Scientist: The target is an acyl carrier protein from Saccharothrix: MADDKRLAEDAEDLRELIADILELPVAEVTDDAHFIDELEVDSLSAMHIVINLEKRYGIKVTDEEFKAVDSFADVRELVAAKRGAGS

The starting binder is a nanobody: EVQLVESGGGLVQAGGSLRLFCAASGFTVSGKAIAWLRQAPGKRREWVALILSGGGTIYADSVKDRFTISRDNAKNTVSLQMNSLKPEDTAIYFCARLDGTEVDLWGQGTQVTVSS

Modelled complex:
């Protein structure tokens, strides 16, 4: 059910998860909003995001990889690249 | 029709360089996230490099500082410059377009062989 092709369209559920971790309204977590400069993501919040990505998608994300992510759109794209690889 | 076609693979000596190209047709690479992945014989496919839709780049640890991904919007291509090649870089290299949280288009792959 939740893991068919419509799971890729569940990106809005991921947006809500990230907004909850950051304690922000989901409307503020736009595709392009800058995590550090606009949303004030800190190390603890970044760690929570990574842990949830790894759990949700069964992928491994290093600190170095996540440092290159600036926005929610970048999160989706990193997840997609990781899912293209064997886990 | 929509497709990605890799080119530039071949045989190269260890320590050498090679540049791969990923040509898109049926869509523009501008504003798209594109990744390079590779698969060596008997191994799982692994990701290599990612150019984000916004232009940022991310590299796997094993290729960081040796490989560079770049986009050429005028030629509608993404390329992978591979320097300081090692035998363990031997693999079929694929480019892939990303949409949402998945790969939605794969190329057919190009072989890179690094001899010692």
């Amino acid at each position: 059910m939740a893991d068919d092709k419509r799971l890729a369209e569940d990106a809005e559920d991921l947006r809500e998860l990230i907004a909850d971790i950051l304690e922000l309204p989901v409307a503020e977590v736009t595709d392009d909003a800058h995590f550090i400069d606009e949303l004030e993501v800190d190390s603890l919040s970044a760690m929570h995001i990574v842990i949830n990505l790894e759990k949700r998608y069964g992928i491994k994300v290093t600190d170095e990889e996540f440092k290159a992510v600036d926005s929610f759109a970048d999160v989706r794209e990193l997840v997609a690249a990781k899912r293209g690889a064997g886990s | 029709e929509v497709q990605l076609v890799e080119s530039g693979g071949g045989l190269v000596q260890a320590g050498g360089s090679l540049r791969l190209f990923c040509a898109a047709s049926g869509f523009t690479v501008s504003g798209k996230a594109i990744a390079w992945l590779r698969q060596a014989p008997g191994k799982r496919r692994e990701w290599v490099a990612l150019i984000l839709s916004g232009g940022g780049t991310i590299y796997a640890d094993s290729v960081k500082d040796r490989f560079t991904i770049s986009r050429d919007n005028a030629k509608n291509t993404v390329s992978l410059q591979m320097n300081s090649l090692k035998p363990e870089d031997t693999a079929i290299y694929f480019c892939a377009r990303l949409d949402g949280t998945e790969v939605d288009l794969w190329g057919q792959g190009t072989q890179v062989t690094v001899s010692s």

How does it sit?

Colleague: Mostly along the target helix running from Asp74 to Gly84. The binder's CDR1 and CDR2 meet Glu77, its CDR3 reaches Arg83, and its framework covers Glu65, Lys82 and the tail. Numbering is sequential along each chain, not by an antibody scheme. Every structure and binding effect here is computed rather than measured.

Scientist: Take binder Gly100→Leu in CDR3, where glycine only grazes target Arg76, Glu77 and Ala80. I can only afford variants predicted to improve binding. Does it qualify?

Colleague: It qualifies; predicted binding goes up. Leucine lies against target Leu7, Ala8 and Ala11, probably covering a nonpolar patch that glycine cannot reach. This becomes the best design so far.

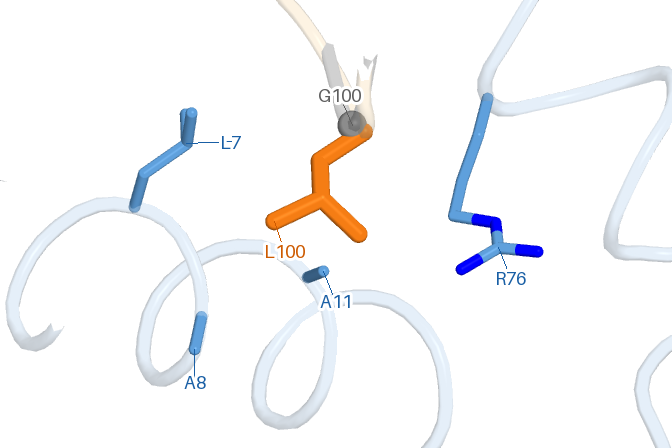
Gly100→Leu near target Leu7, Ala8, Ala11 and Arg76, with the old side chain gray, the new one orange and target residues blue. In every panel, a dashed line is a polar contact in that particular model; the text follows the consensus of the predictions, so the two can differ.

Scientist: Now Leu50→Ile, Leu98→Phe and Leu100→Phe. Binder Leu50 touches target Leu78 and Ala81, Leu98 touches Glu77, Ala80 and Ala81, and Leu100 covers that patch. Is predicted binding better, or not?

Colleague: It's far worse, and no reliable placement emerges. Crowding against the helix is plausible, but no single substitution can be blamed. We keep the leucines.

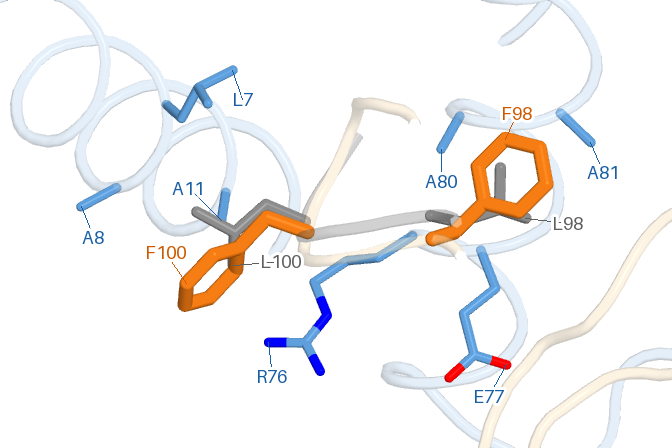
Leu100→Phe and Leu98→Phe near target Leu7, Ala8, Glu77, Ala80 and Ala81.

Scientist: Evaluate Leu52→Lys, Ile58→His and Glu102→Asp against the best design so far. Binder Leu52 contacts target Asp74, Ile58 contacts Glu65 and Ala68, and Glu102 touches Leu7 and pairs with Arg83.

Colleague: It probably underperforms by a wide margin. Lysine pairs with Asp74, and lysine and histidine both find backbone hydrogen bonds. But the Arg83 salt bridge goes, and binder Leu50 leaves Leu78 and Ala81. Those losses may outweigh the new polar contacts.

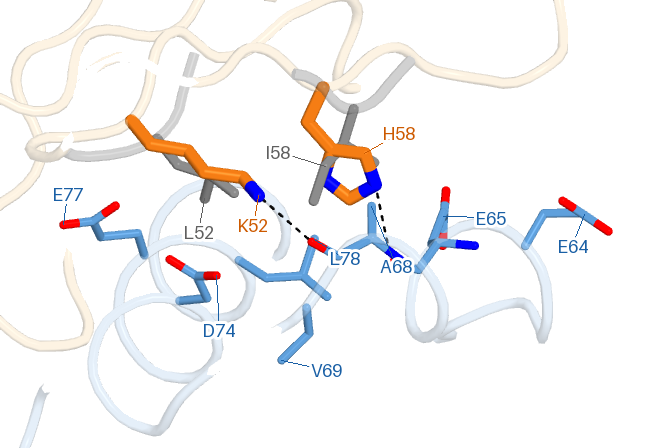
Ile58→His and Leu52→Lys near target Glu65, Ala68 and Asp74.

Scientist: Would Leu98→Thr, Leu100→Gly and Val103→Ile be a gain or a loss? Binder Leu98 rests on the helix and Leu100 on the Leu7 patch, while Val103 brushes target Ala80 and Gly84.

Colleague: A large predicted loss, with no dependable binding position. Removing nonpolar bulk from CDR3 may contribute, though the three effects can't be separated.

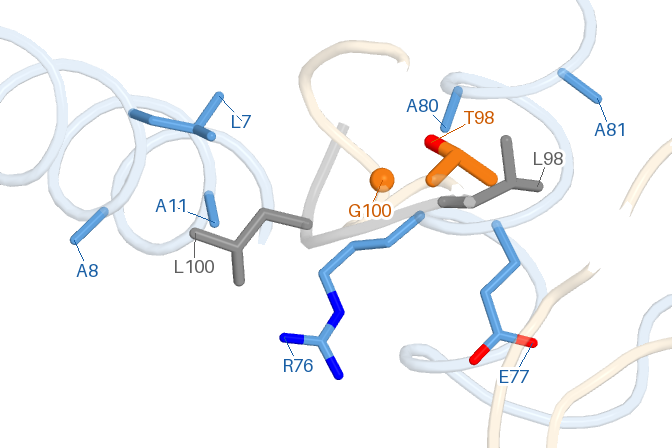
Leu100→Gly and Leu98→Thr, overlaid on the earlier design's pose, near target Leu7, Ala11, Glu77 and Ala81.

Scientist: Binder Thr101 hydrogen-bonds to target Asp10 and Arg83 and nestles against Tyr57, Arg76 and Val79, while Glu102 pairs with Arg83. Is Thr101→Tyr with Glu102→Val an upgrade?

Colleague: No, a steep predicted downgrade. Tyrosine touches only Ala11 and Arg76, and valine only Leu7. The bonds to Arg83 disappear, and the binder's framework loosens from Gly84 and Ala85. Perhaps the ring can't fit where threonine sat.

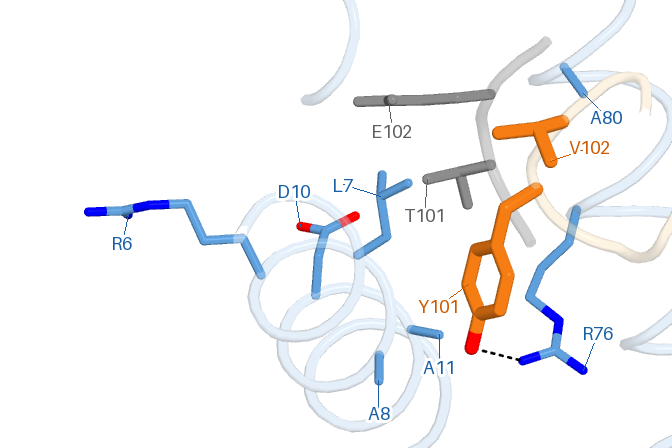
Thr101→Tyr and Glu102→Val near target Leu7, Asp10, Ala11 and Arg76.

Scientist: What about Val103→Ile alone, where the binder's valine skims target Ala80 and Gly84? Does that earn a place in my budget?

Colleague: It doesn't; predicted binding drops sharply. Isoleucine settles on Gly84, while binder Trp106 loses its contact there. The extra carbon may displace a useful neighbour, though that seems little to explain such a drop.

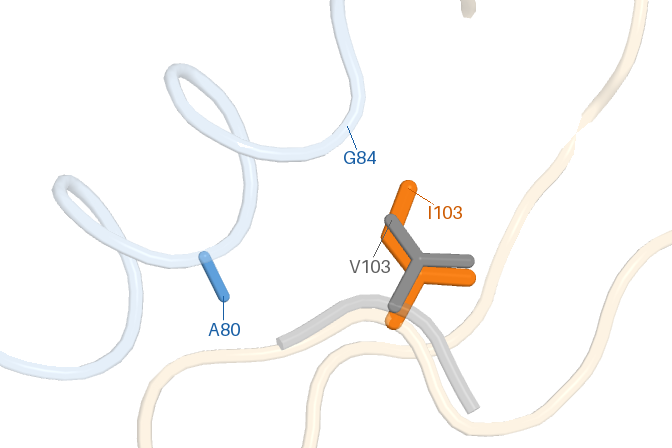
Val103→Ile near target Ala80 and Gly84.

Scientist: Binder Leu50 in CDR2 sits on target Leu78 and Ala81. Is binding expected to be better after Leu50→Phe, or not?

Colleague: Not. It's predicted to be much worse. The ring reaches the same residues, yet binder Leu100 loses target Ala8. Added bulk may shift how the whole nanobody sits.

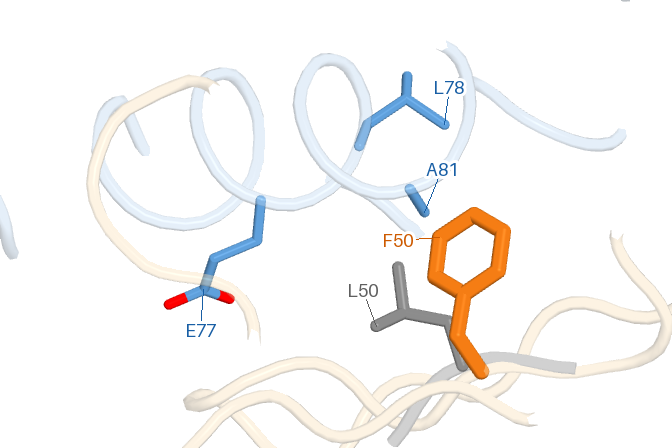
Leu50→Phe near target Glu77, Leu78 and Ala81.

Scientist: How does Glu102→Asp alone compare with the best design so far? The binder's glutamate touches target Leu7 and forms a salt bridge with Arg83.

Colleague: It probably underperforms. Aspartate keeps Leu7 but loses Arg83. The charge is unchanged, so the shorter reach is the likely problem in this version of the loop.

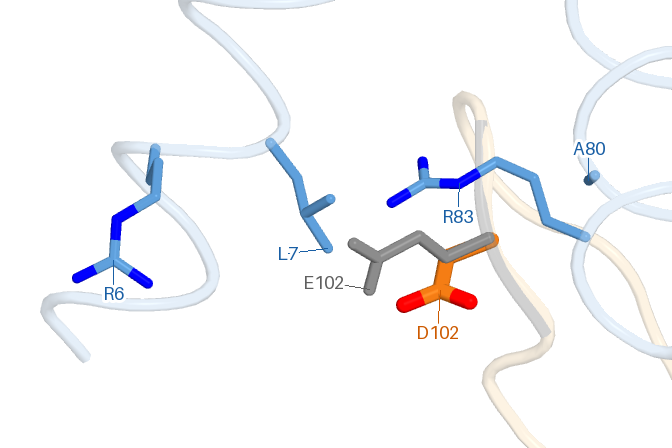
Glu102→Asp near target Arg6, Leu7 and Arg83.

Scientist: Binder Ala33 in CDR1 lies against target Glu77. Would Ala33→Lys be a gain or a loss?

Colleague: A heavy predicted loss, and the binder finds no convincing position. Opposite charges look attractive, but a spot that suits alanine may have no room for lysine. The best design so far still carries only Gly100→Leu.

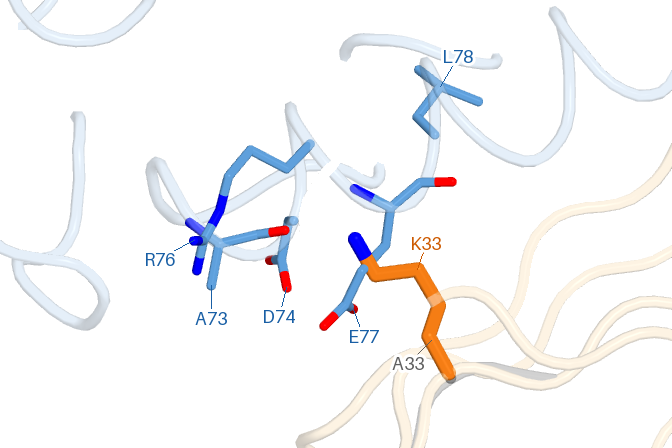
Ala33→Lys, overlaid on the earlier design's pose, near target Asp74, Glu77 and Leu78.

Scientist: Is Gly54→Arg with Thr101→Leu an upgrade? Binder Gly54 has no lasting contact, and Thr101 sits among target Tyr57, Arg76 and Val79, bonding to Asp10 and Arg83.

Colleague: Yes, a predicted upgrade, and both carry forward. Arginine forms a salt bridge with target Asp74. Leucine gives up threonine's side-chain hydrogen bonds but keeps the backbone bond to Arg83, and fits against Asp10, Ala11, Tyr57, Arg76 and Val79. Charge pairing, a fuller pocket or both could be responsible.

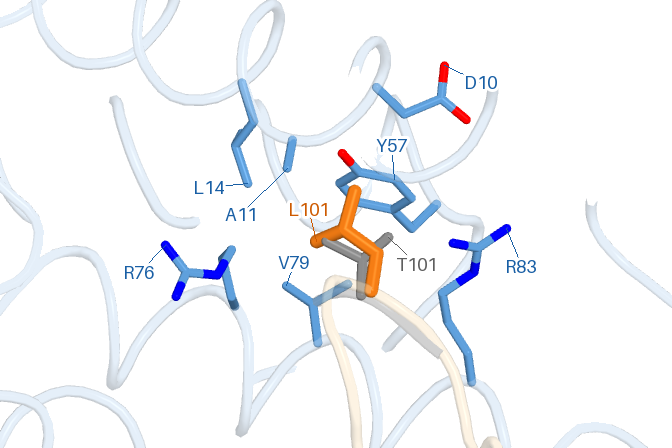
Thr101→Leu among target Asp10, Ala11, Tyr57, Arg76, Val79 and Arg83.

Scientist: Binder Glu102 now pairs with target Arg6 and Arg83 and touches Leu7. Does Glu102→Val qualify for my budget?

Colleague: It doesn't; predicted binding is flat, so glutamate stays. Valine keeps Leu7 and loses the salt bridges. They seem dispensable here, despite the earlier aspartate result. The changed neighbour at 101 may matter, or valine may simply suit Leu7 better than aspartate does.

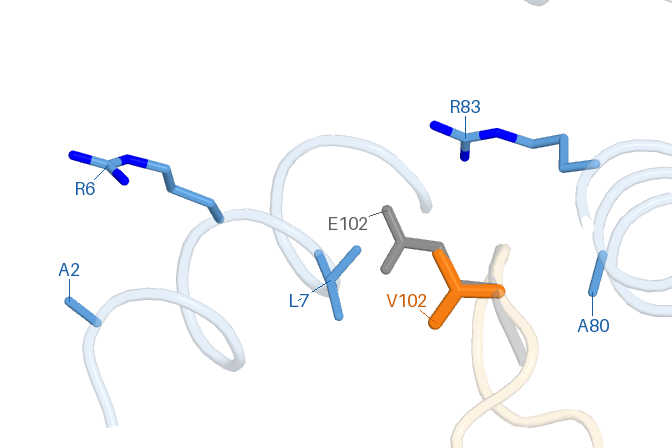
Glu102→Val near target Arg6, Leu7 and Arg83.

Scientist: Binder Leu100 now rests on target Leu7 and Ala8. Is predicted binding better after Leu100→Phe, or not?

Colleague: Not better; about unchanged. Phenylalanine covers the same residues, while binder Glu102 loses its Arg83 pairing. The patch appears to accept either nonpolar side chain, and leucine stays.

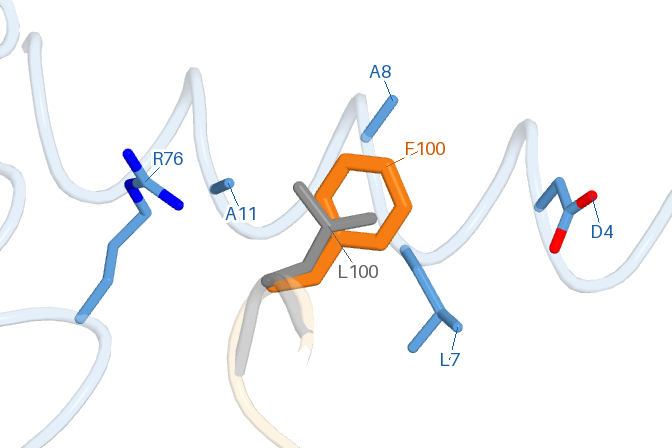
Leu100→Phe near target Leu7, Ala8 and Ala11.

Scientist: Evaluate Leu52→Thr, Tyr59→Phe and Leu98→Val. Binder Leu52 contacts target Asp74, Tyr59 hardly reaches Glu65, and Leu98 lies on Glu77, Ala80 and Ala81.

Colleague: It probably outperforms the best design so far, and replaces it. Valine keeps leucine's contacts, while threonine and phenylalanine make only glancing ones. Binder Trp47 gains target Leu78, Leu50 gains Glu77, and Asp61 hydrogen-bonds to Thr62. Smaller side chains may let the surfaces settle together, but the credit belongs to the set.

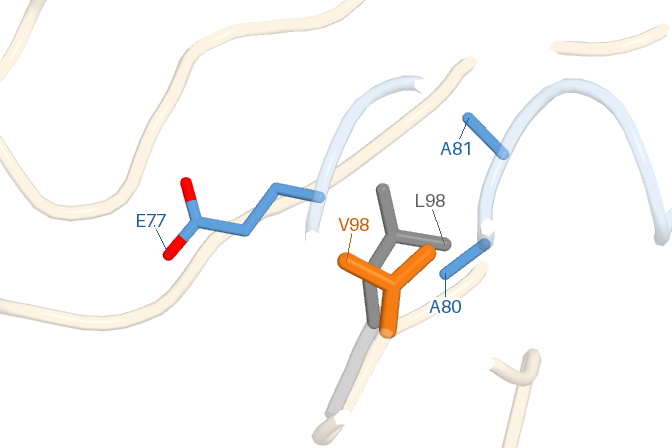
Leu98→Val near target Glu77, Ala80 and Ala81.

Scientist: Would Thr52→Leu, Ser53→Tyr and Leu101→Val be a gain or a loss? Binder Thr52 brushes target Asp74 and Glu77, Ser53 hydrogen-bonds to Glu77, and Leu101 fills the pocket by Val79.

Colleague: A large predicted loss, leaving no trustworthy arrangement. Leucine at 52 was tolerated earlier, so I suspect the bulky tyrosine or the shorter valine, without being able to choose.

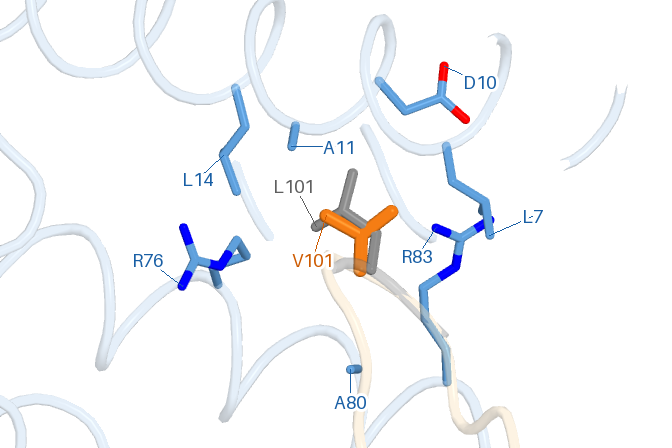
Leu101→Val near target Asp10, Ala11, Arg76 and Arg83.

Scientist: Is Leu50→Phe with Ser53→Thr and Arg54→Ser an upgrade? Binder Leu50 touches target Glu77 and Leu78, Ser53 bonds to Glu77, and Arg54 now pairs with Asp32 and bonds to Ser71.

Colleague: No, a major predicted downgrade. Threonine preserves the Glu77 bonds, but serine loses arginine's contacts. Phenylalanine adds Ala81 as binder Val98 loses it. That ring fared badly alone, so it is a suspect, as is the missing salt bridge.

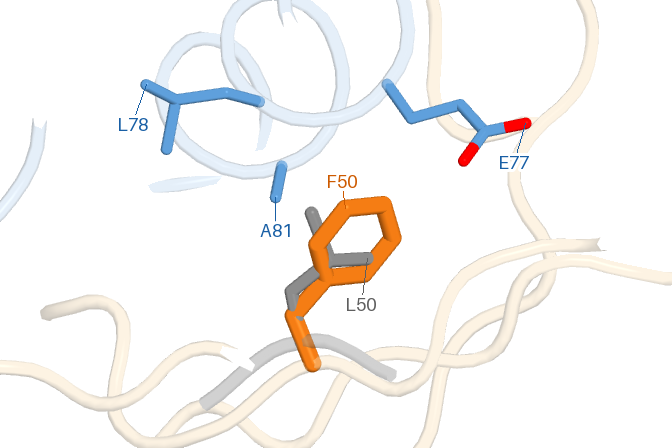
Leu50→Phe beside target Glu77, Leu78 and Ala81.

Scientist: Consider Ala35→Tyr, Thr57→Tyr and Leu100→Tyr. Binder Ala35 grazes target Ala81, Thr57 grazes Ala68, and Leu100 covers Leu7 and Ala8. Does this variant make my budget?

Colleague: It doesn't; predicted binding goes down. Binder Tyr35 presses on Ala81, Tyr100 adds Arg76, and the tyrosine at 57 remains peripheral. Meanwhile the framework loses packing on target Gly84, Ala85 and Gly86, so the added bulk may lever it away from the tail.

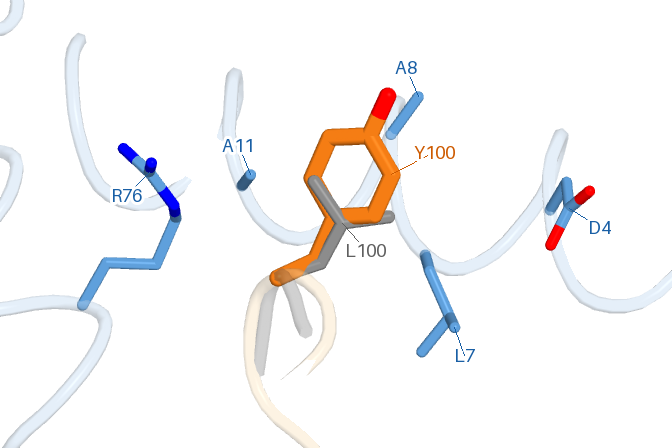
Leu100→Tyr near target Leu7, Ala8 and Arg76.

Scientist: Binder Leu101 contacts target Asp10, Ala11, Tyr57, Arg76 and Val79. Is predicted binding better after Leu101→Ser, or not?

Colleague: Not. It's worse. Serine keeps the backbone bond to Arg83 and adds a hydrogen bond to Leu7's backbone, but the packing is gone. This isolated substitution suggests that filling the pocket matters more than an extra polar contact.

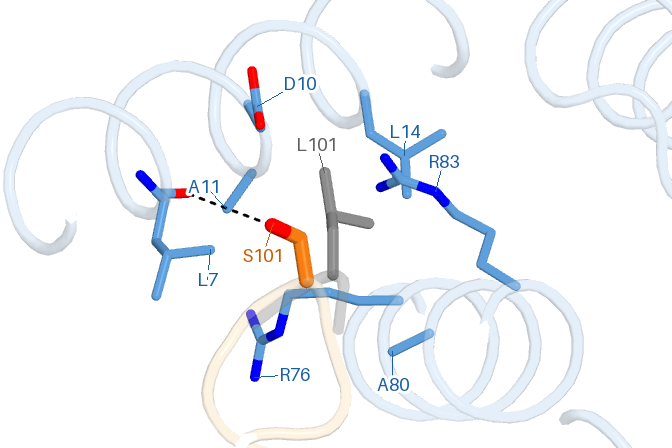
Leu101→Ser near target Leu7, Asp10, Ala11 and Arg83.

Scientist: Evaluate Leu101→Gln with Glu102→Asp. Binder Leu101 occupies that pocket, and Glu102 now touches just target Leu7.

Colleague: It probably underperforms the best design so far. Glutamine hydrogen-bonds to target Tyr57 and Asp10's backbone but misses Val79, and aspartate stays on Leu7. Binder Val98 loses Ala81, and Leu100 loses Ala8. Burying a polar group may be costly, though aspartate also did poorly alone.

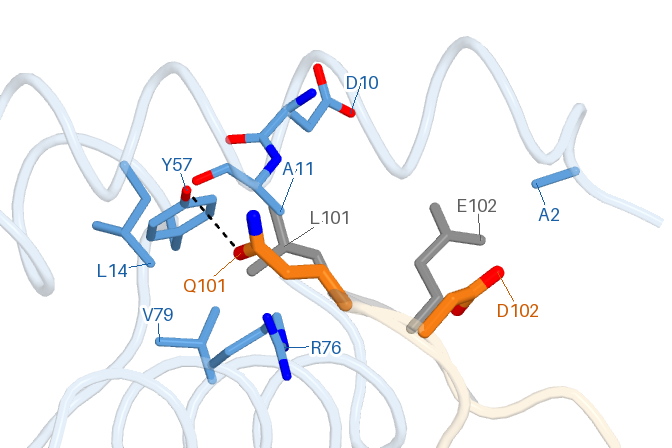
Leu101→Gln and Glu102→Asp near target Asp10, Ala11, Tyr57, Arg76 and Val79.

Scientist: Which design comes out best overall?

Colleague: The one carrying Leu52→Thr, Gly54→Arg, Tyr59→Phe, Leu98→Val, Gly100→Leu and Thr101→Leu. It is predicted to bind far better than the start, with a confidently modelled interface: EVQLVESGGGLVQAGGSLRLFCAASGFTVSGKAIAWLRQAPGKRREWVALITSRGGTIFADSVKDRFTISRDNAKNTVSLQMNSLKPEDTAIYFCARVDLLEVDLWGQGTQVTVSS

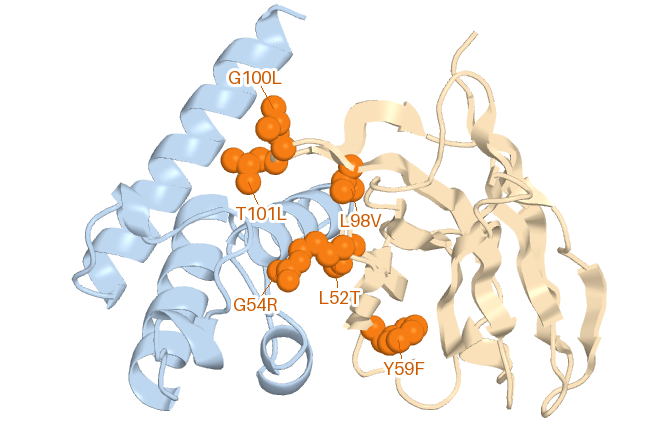
The final complex, with the target pale blue, the binder pale orange and side chains that differ from the start as orange spheres.

Scientist: What does this target want from a binder?

Colleague: The predictions favor a nonpolar CDR3: leucine or phenylalanine at 100 on target Leu7 and Ala8, leucine at 101 in the pocket by Tyr57 and Val79, and a compact aliphatic residue at 98 against Ala80 and Ala81. In CDR2 they favor Leu50 on target Leu78 and Ser53 bonding to Glu77. Binder Arg54 plausibly suits the acidic surface nearby, though its benefit is never isolated. The framework should keep Trp47 on the helix and stay close to the target's tail.

They argue against lysine at binder position 33, phenylalanine at 50, isoleucine at 103, serine at 101 and aspartate at 102, where the salt bridges themselves look optional once Leu101 and Arg54 are present. Above all, avoid buying a new contact at the cost of packing that already fits.